A phenylalanine ring marks one end of this site, just before a loop that links two helices. It belongs to the target, a mitochondrial import inner membrane translocase subunit, and the binder facing it is a 69-residue protein with two helices. Every structure and binding outcome here is computed, and none comes from an experiment.

The target sequence is MSALTSESLTDKEKSEFMQQIKQEFAIASAQEMLSKMSEKCFKKCVVRPGTSLDSSEQKCVAMCMDRYMDAFNLVSKTYSARIQREHNRM

The starting binder is DDDDDDDRRRSLRKLLEIVKPFVVRLFKLLLGDDDDDDDDDDEEQEALAEKEAKKFIAEFQEKRKESRQ

Modelled complex:
């Protein structure tokens, strides 16, 4: 049974292929952003090496990632969140 | 020794719970809003987000060891 001809893709197969390409692009972009967050947030949030992360460090990482997400939103989408980002930066 | 590993596993799991929704939201921004919303594909997207969150946590652990020096 011939399983596959690349010229006769159904609409469902085309949609799945386009989603896969979008996912690969999103993964690469996320990896880059996560790498930057890892470097910056570690210097800010990791105070005591050698132990597990406590709640304070976990909160610090979460807030640090939130700031990076806010910057990314400004670039990729007009998300008109009012002036709240200035308060969260503290 | 096993107690230290259990504490690390518990802390890594908590960190994963914090990072995973963040990565999911990042994927939604990069892929665009899906108005169609049928969520059958959510399991694949969530698995990808979990994979990237675990990678982030592994890098976090590596940088934490380097900071000890």
């Amino acid at each position: 049974m011939s399983a596959l001809t690349s010229e006769s893709l159904t609409d469902k197969e085309k949609s799945e292929f386009m989603q896969q390409i979008k996912q690969e692009f999103a993964i690469a972009s996320a990896q880059e952003m996560l790498s930057k967050m890892s470097e910056k947030c570690f210097k800010k949030c990791v105070v005591r090496p050698g132990t597990s992360l406590d709640s304070s460090e976990q909160k610090c990482v979460a807030m640090c990632m939130d700031r990076y997400m806010d910057a990314f939103n400004l670039v990729s989408k007009t998300y008109s969140a009012r002036i709240q980002r200035e308060h969260n930066r503290m | 020794d096993d107690d230290d590993d259990d504490d690390r596993r518990r802390s890594l799991r908590k960190l994963l719970e914090i990072v995973k929704p963040f990565v999911v939201r990042l994927f939604k921004l990069l892929l665009g809003d899906d108005d169609d919303d049928d969520d059958d594909d959510d399991e694949e997207q969530e698995a990808l987000a979990e994979k990237e969150a675990k990678k982030f946590i592994a890098e976090f652990q590596e940088k934490r060891k380097e900071s000890r020096q």

Mutations are always in the binder, and the residues they touch are the target's.

## Round 1

Do arginines in place of Phe22 and Glu59 disrupt predicted association with the target? Phe22 rests on the target's Met65, Asp66 and Met69, while Glu59 grazes Ser35 and Ser38.

No, association is predicted to improve, and both mutations are kept. Arg22 retains the methionine contacts and forms a salt bridge with Asp66, and Arg59 hydrogen-bonds to Ser35. Arginine's long stem and charged tip probably suit a greasy patch with an acidic edge.

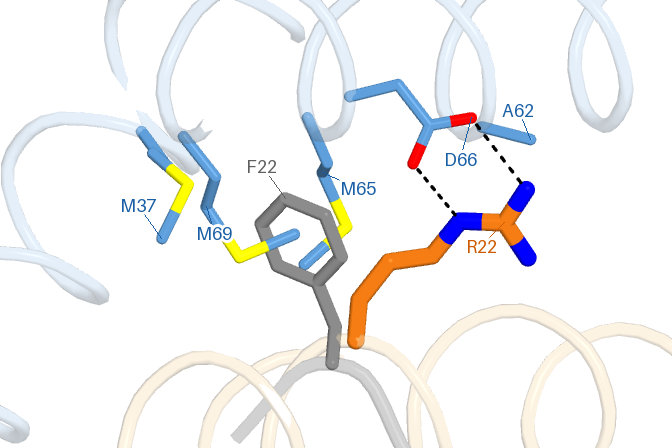
Arginine (orange) in place of Phe22 (gray), with the target's Met65, Asp66 and Met69 (blue). Dashes in these pictures mark polar contacts in a single prediction; the discussion ignores those that don't recur across predictions.

## Round 2

Would methionine in place of Leu26 and serine in place of Leu48 make a stronger or weaker candidate in the model? Leu26 lies against the target's Ala30, Met33, Leu34 and Met69, and Leu48 against Ile27.

Weaker, the prediction suggests. Met26 adds Met37, but Ser48 has no steady partner, so uncovering Ile27 may be the cost.

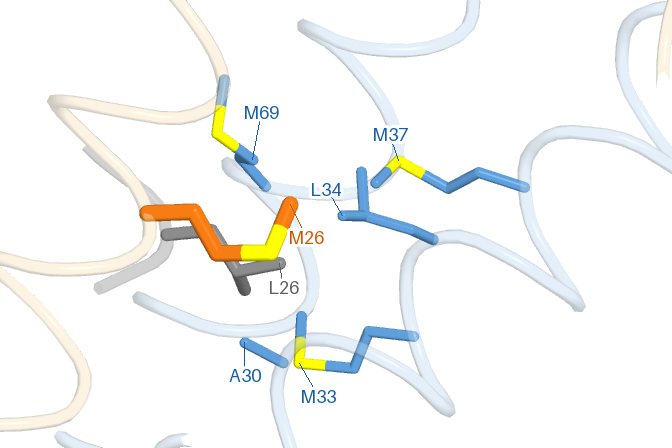
Methionine in place of Leu26, near the target's Met33, Leu34 and Met37.

## Round 3

With leucines in place of Phe27 and Phe56, glutamine in place of Leu29 and phenylalanine in place of Leu31, is the design predicted to bind better or worse? Phe27 touches the target's Ala30, Leu29 brushes Asn73, Leu31 meets Gln23 and Ala26, and Phe56 spans Leu34, Met37, Ser38, Val61 and Met65.

Worse than the best design so far, by prediction. Leu56 misses Met37, Val61 and Met65, and Leu27 only skims Ala30. Both rings may supply needed reach.

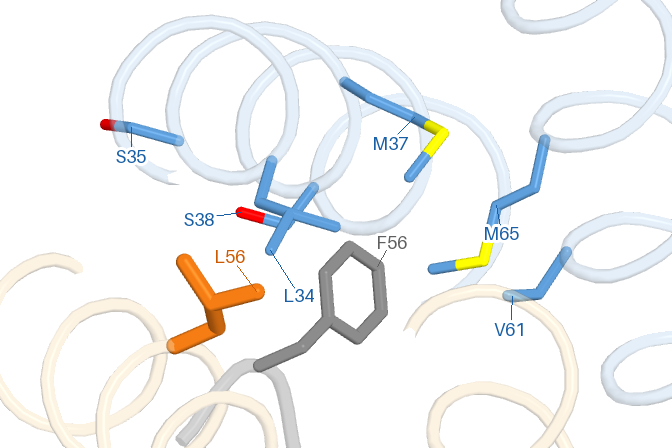
Leucine in place of Phe56, near the target's Met37, Val61 and Met65.

## Round 4

Do valine in place of Leu26 and methionine in place of Leu30 disrupt the modelled association? Leu26 sits by the target's Met33 and Leu34, and Leu30 covers Ala26, Ser29, Ala30 and Phe72.

No, predicted association is essentially unaffected, and neither is kept. Val26 holds the same partners and Met30 adds Met33, so this patch seems to accept different nonpolar shapes.

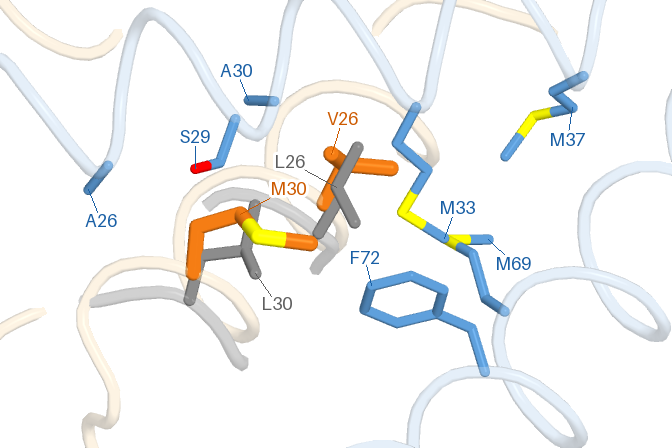
Methionine in place of Leu30 and valine in place of Leu26, near the target's Ala30, Met33 and Phe72.

## Round 5

Is the candidate predicted to be stronger or weaker with alanine in place of Val23, methionine in place of Arg25, glutamine in place of Glu52 and histidine in place of Phe60? The first three contact the target's Leu34, Asp70 and Gln31 respectively. Phe60 nestles among Ser38, Cys41, Phe42, Val46, Leu53 and Val61.

Weaker, it seems from the model. The binder shifts, the Asp70 salt bridge goes, and His60 touches only Pro49. Histidine may be too polar for that hydrophobic pocket.

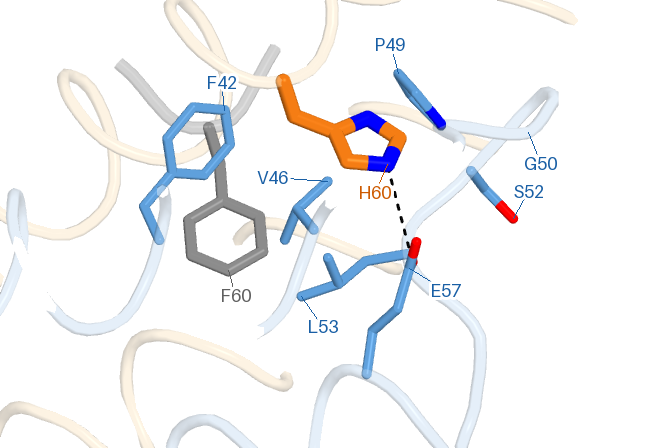
Histidine in place of Phe60, with the old binder laid onto the new pose, near the target's Phe42, Pro49 and Leu53.

## Round 6

Would a variant with asparagine in place of Leu15 and leucine in place of Phe56 be expected to bind better or worse? Leu15 leans on the target's Leu53, and Phe56 reaches across both target helices.

Worse than the best design so far, the model indicates. Asn15 trades nonpolar contact for a hydrogen bond to Gln58, and Leu56 again falls short of Met37, Val61 and Met65. Lost packing probably outweighs the new bond.

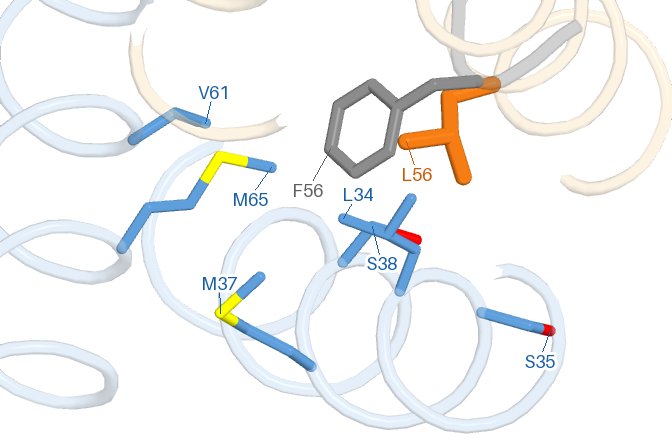
Leucine in place of Phe56, near the target's Leu34, Ser38 and Met65.

## Round 7

Do methionine in place of Leu48 and lysine in place of Arg64 disrupt predicted association? Leu48 touches the target's Ile27, while Arg64 lies on Phe42 and hydrogen-bonds to the loop backbone.

No, the computed association is about the same, and neither is kept. Met48 still covers Ile27, and Lys64 keeps a backbone bond and pairs with Glu57. Similar chemistry appears to do similar work.

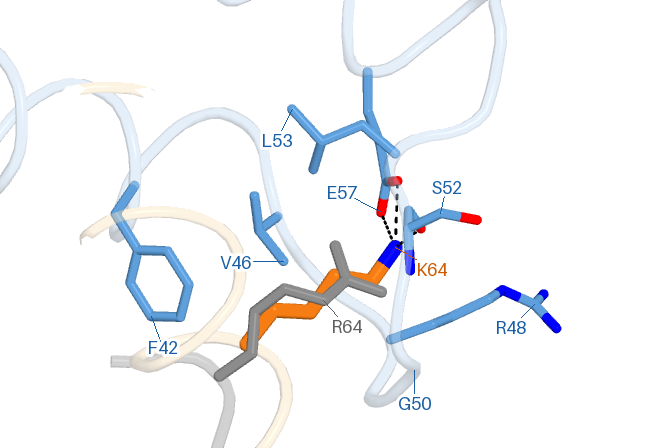
Lysine in place of Arg64, near the target's Phe42, Ser52 and Glu57.

## Round 8

Would serine in place of Asp1, leucine in place of Arg8, methionine in place of Leu29 and isoleucine in place of Leu48 make a stronger or weaker candidate in the model? Asp1 and Arg8 lack steady contacts, Leu29 brushes the target's Asn73, and Leu48 meets Ile27.

Stronger, the prediction suggests, and all four carry forward. Met29 settles onto Met69, Phe72 and Asn73, Ile48 stays on Ile27, and Leu8 grazes the loop. Methionine's reach is a plausible contributor, though it is not tested alone.

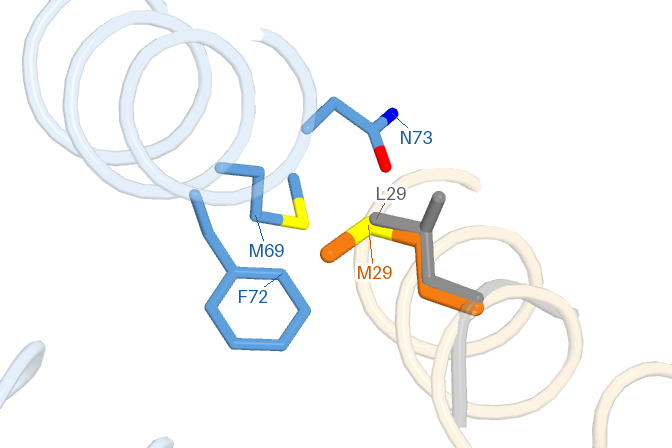
Methionine in place of Leu29, near the target's Met69, Phe72 and Asn73.

## Round 9

With valine in place of Arg22, isoleucine in place of Leu26, tryptophan in place of Phe56 and glutamine in place of Arg64, is the design predicted to bind better or worse? The old residues engage the target's Asp66, Met33, Met37 and Phe42 respectively, among others.

Far worse than the best design so far, by prediction. The model cannot place the binder reliably, so contacts offer no explanation. Valine cannot form a salt bridge, and tryptophan may be too bulky.

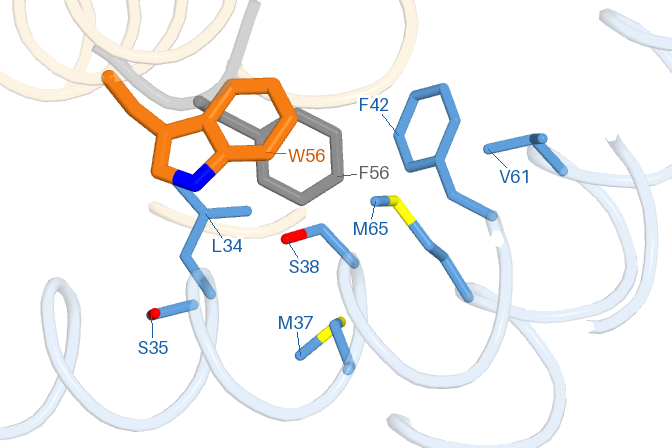
Tryptophan in place of Phe56, near the target's Leu34, Met37 and Met65.

## Round 10

Do phenylalanine in place of Leu8, lysine in place of Leu15, tyrosine in place of Phe60 and histidine in place of Arg68 disrupt the modelled association? Leu8 grazes the target's loop, Leu15 touches Gln58 and Val61, Phe60 fills its pocket, and Arg68 bonds to the backbone of Pro49 and Gly50.

Yes, association is predicted to suffer. The binder shifts, His68 loses the loop, and both Lys15 and Tyr60 leave Val61. Tyrosine's hydroxyl finds Gly50, Ser52 and Glu57, perhaps drawing the ring out of position.

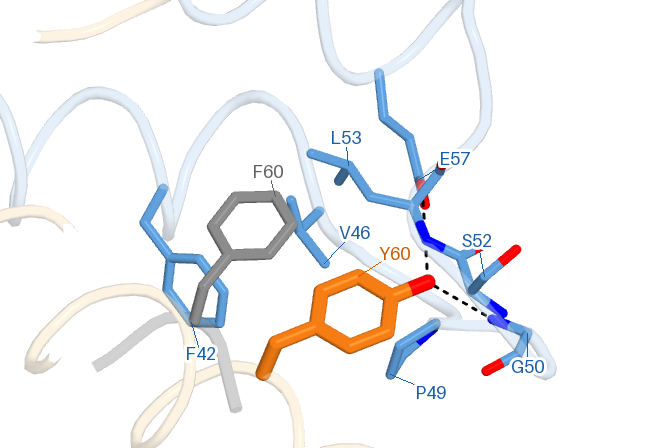
Tyrosine in place of Phe60, with the old binder laid onto the new pose, near the target's Gly50, Ser52 and Glu57.

## Round 11

Would serine in place of Glu52 and methionine in place of Phe60 be expected to give a stronger or weaker candidate? Glu52 hydrogen-bonds to the target's Gln31, and Phe60 sits between Phe42, Val46, Leu53 and Val61.

Much weaker, it seems from the model. The binder's Ser52 hardly reaches Gln31, and Met60 retains only Phe42. A flexible chain apparently fills this pocket less well than a flat ring.

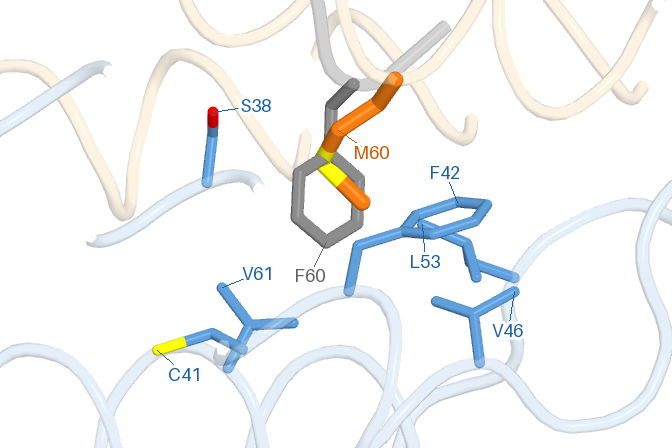
Methionine in place of Phe60, near the target's Phe42, Val46 and Leu53.

## Round 12

Would a variant with glutamate in place of Asp7 and valine in place of Arg64 be expected to bind better or worse? Asp7 skims the target's Ser52, while Arg64 touches Phe42 and bonds to the backbone of Gly50 and Thr51.

Better than the best design so far, the model predicts, and both are kept. Val64 contacts only Phe42, and the binder's Lys63 gains a salt bridge with Glu39. Arg64's hydrogen bonds seem dispensable, though the contacts do not fully explain the gain.

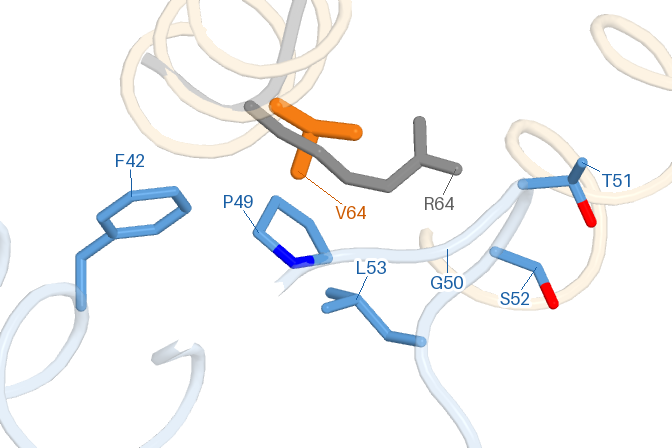
Valine in place of Arg64, near the target's Phe42, Gly50 and Thr51.

## Round 13

Do leucines in place of Asp41 and Glu52 disrupt the computed association? Asp41 sits in the binder's loop without a steady partner, and Glu52 hydrogen-bonds to the target's Gln31.

No, predicted association improves, and both carry forward. Leu41 stays clear of the target, and Leu52 lies against Gln31 without the bond. Packing may suffice there, or shedding two negative charges may help.

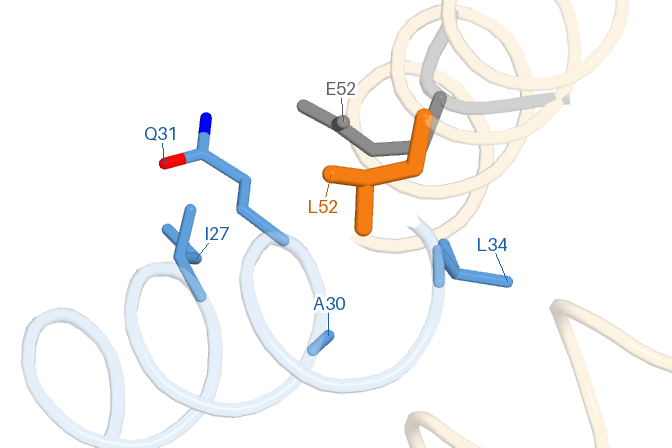
Leucine in place of Glu52, near the target's Gln31 and Leu34.

## Round 14

Is the candidate predicted to be stronger or weaker with methionine in place of Leu15, isoleucine in place of Val19, valine in place of Leu26 and alanine in place of Leu30? Leu15 touches the target's Gln58 and Val61, Val19 touches Met65, and the other two share Ala30 and Met33.

Neither; it is modelled as equivalent and is not kept. The first three hold their partners, while the binder's Ala30 retains only Ala26. Position 30 seems less important than its broad contact suggests.

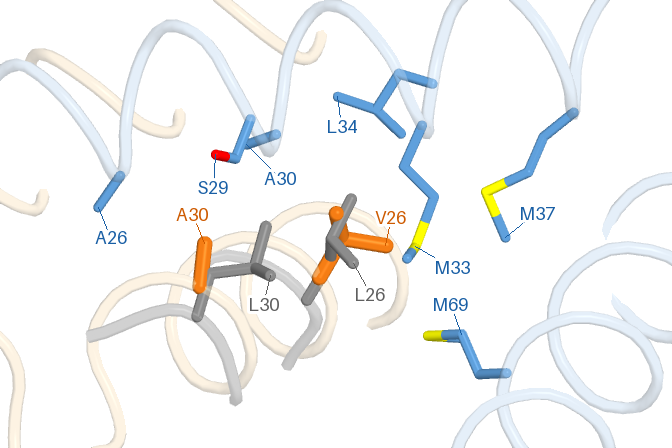
Valine in place of Leu26 and alanine in place of Leu30, near the target's Ala26, Met33 and Leu34.

## Round 15

With tyrosine in place of Leu12, proline in place of Leu26, lysine in place of Leu31 and methionine in place of Arg68, is the design predicted to bind better or worse? Leu12 grazes the target's Leu53, Leu26 covers the patch around Met33, Leu31 meets Gln23 and Ala26, and Arg68 bonds to Thr51's backbone.

Worse than the best design so far, by prediction. Pro26 keeps only Leu34 and Met69, Lys31 loses Gln23, and Met68 gives up the bond. Proline may also distort the binder's first helix.

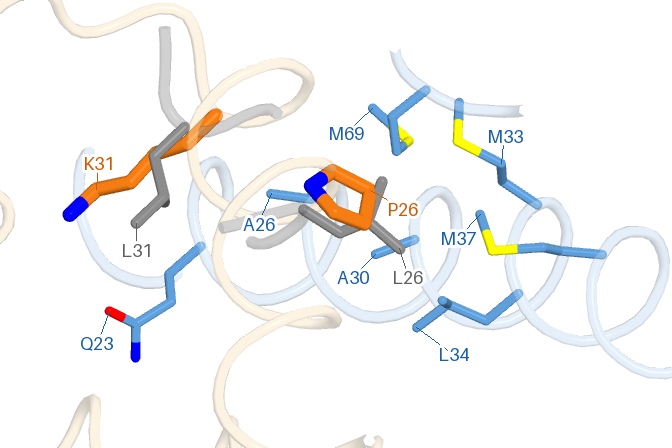
Proline in place of Leu26 and lysine in place of Leu31, near the target's Ala26, Leu34 and Met69.

## Round 16

Do alanines in place of Leu15 and Lys63 disrupt the modelled association? Leu15 rests on the target's Gln58 and Val61, while Lys63 lies on Phe42 and pairs with Glu39.

Yes, the predicted disruption is severe. Ala15 only brushes Gln58, and Ala63 keeps Phe42 but loses the salt bridge. Either loss could be responsible.

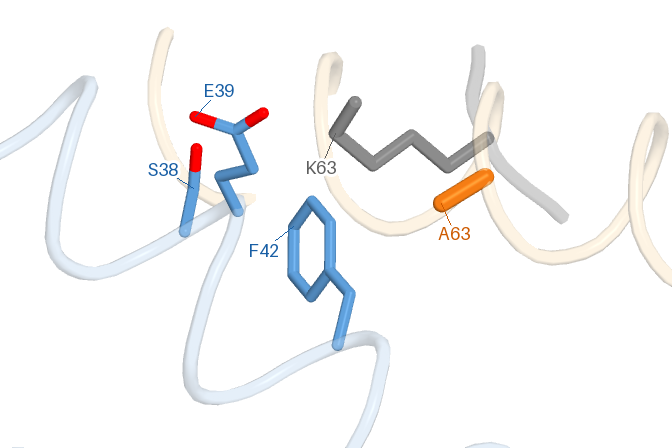
Alanine in place of Lys63, near the target's Glu39 and Phe42.

## Round 17

Would aspartate in place of Val23 and methionine in place of Leu52 make a stronger or weaker candidate in the model? Val23 touches the target's Leu34, and Leu52 touches Gln31.

Far weaker, the prediction suggests, and no dependable bound arrangement emerges. Pressing a charge against nonpolar Leu34 is the likelier cause, since methionine is a mild change.

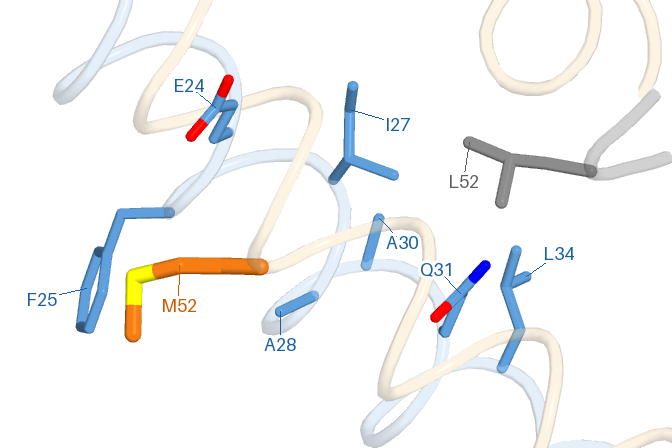
Methionine in place of Leu52, with the variant laid onto the earlier design's pose, near the target's Gln31 and Leu34.

## Round 18

Would a variant with glycine in place of Glu7, serine in place of Leu8, leucine in place of Met29 and tyrosine in place of Phe60 be expected to bind better or worse? Glu7 and Leu8 skim the target's loop, Met29 covers Met69, Phe72 and Asn73, and Phe60 occupies the pocket beside Phe42.

Far worse than the best design so far, the model predicts. Leu29 only grazes Met69, and Tyr60 bonds to Gly50's backbone but loses Ser38, Cys41 and Val61. The hydroxyl again seems a poor trade, and glycine may loosen the helix.

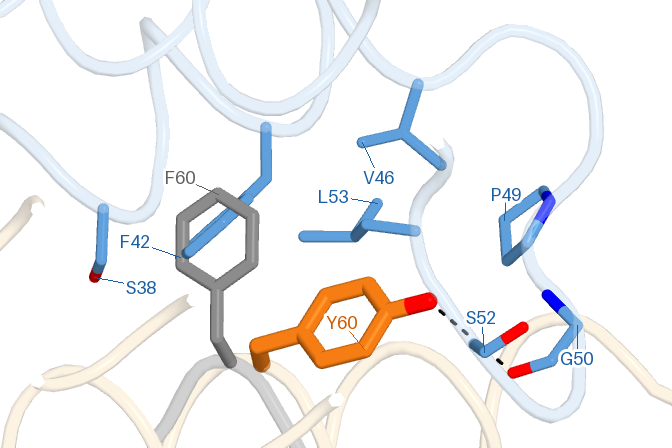
Tyrosine in place of Phe60, near the target's Phe42, Gly50 and Leu53.

## What the predictions favor

The best design overall comes from round 13 and carries the mutations of rounds 1, 8, 12 and 13. It is predicted to bind far better than the starting design, with a confidently modelled interface.

Its sequence is SDDDDDELRRSLRKLLEIVKPRVVRLFKMLLGDDDDDDDDLDEEQEAIAEKLAKKFIARFQEKVKESRQ

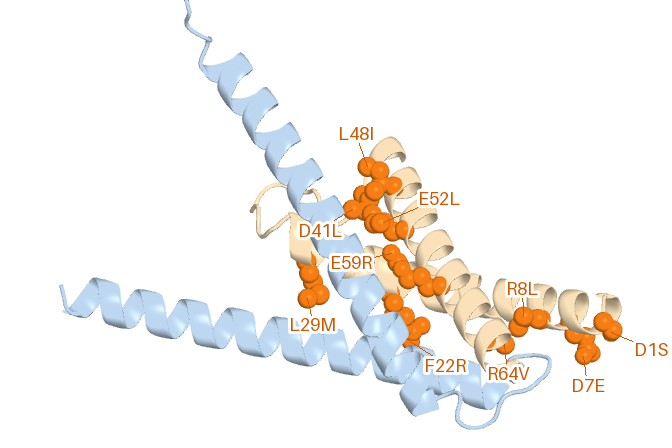
The final complex, with the target pale blue, the binder pale orange and side chains that differ from the start as orange spheres.

The predictions favor two phenylalanines on the binder's second helix: Phe56 across the target's Leu34, Met37, Val61 and Met65, and Phe60 in the pocket of Phe42, Val46 and Leu53. Every variant replacing either fares worse, although each carries other mutations too.

Around them, the models favor nonpolar side chains at binder positions 15, 23, 26 and 48, with methionine at 29 and leucine at 52, while positions 30 and 64 accept smaller residues. At the edges, they favor positive charges, with the binder's Arg22 and Arg25 facing the target's Asp66 and Asp70, and its Lys63 facing Glu39.

The predictions argue against polar or charged groups on the hydrophobic face, proline within the first helix, and giving up close nonpolar packing to gain a hydrogen bond.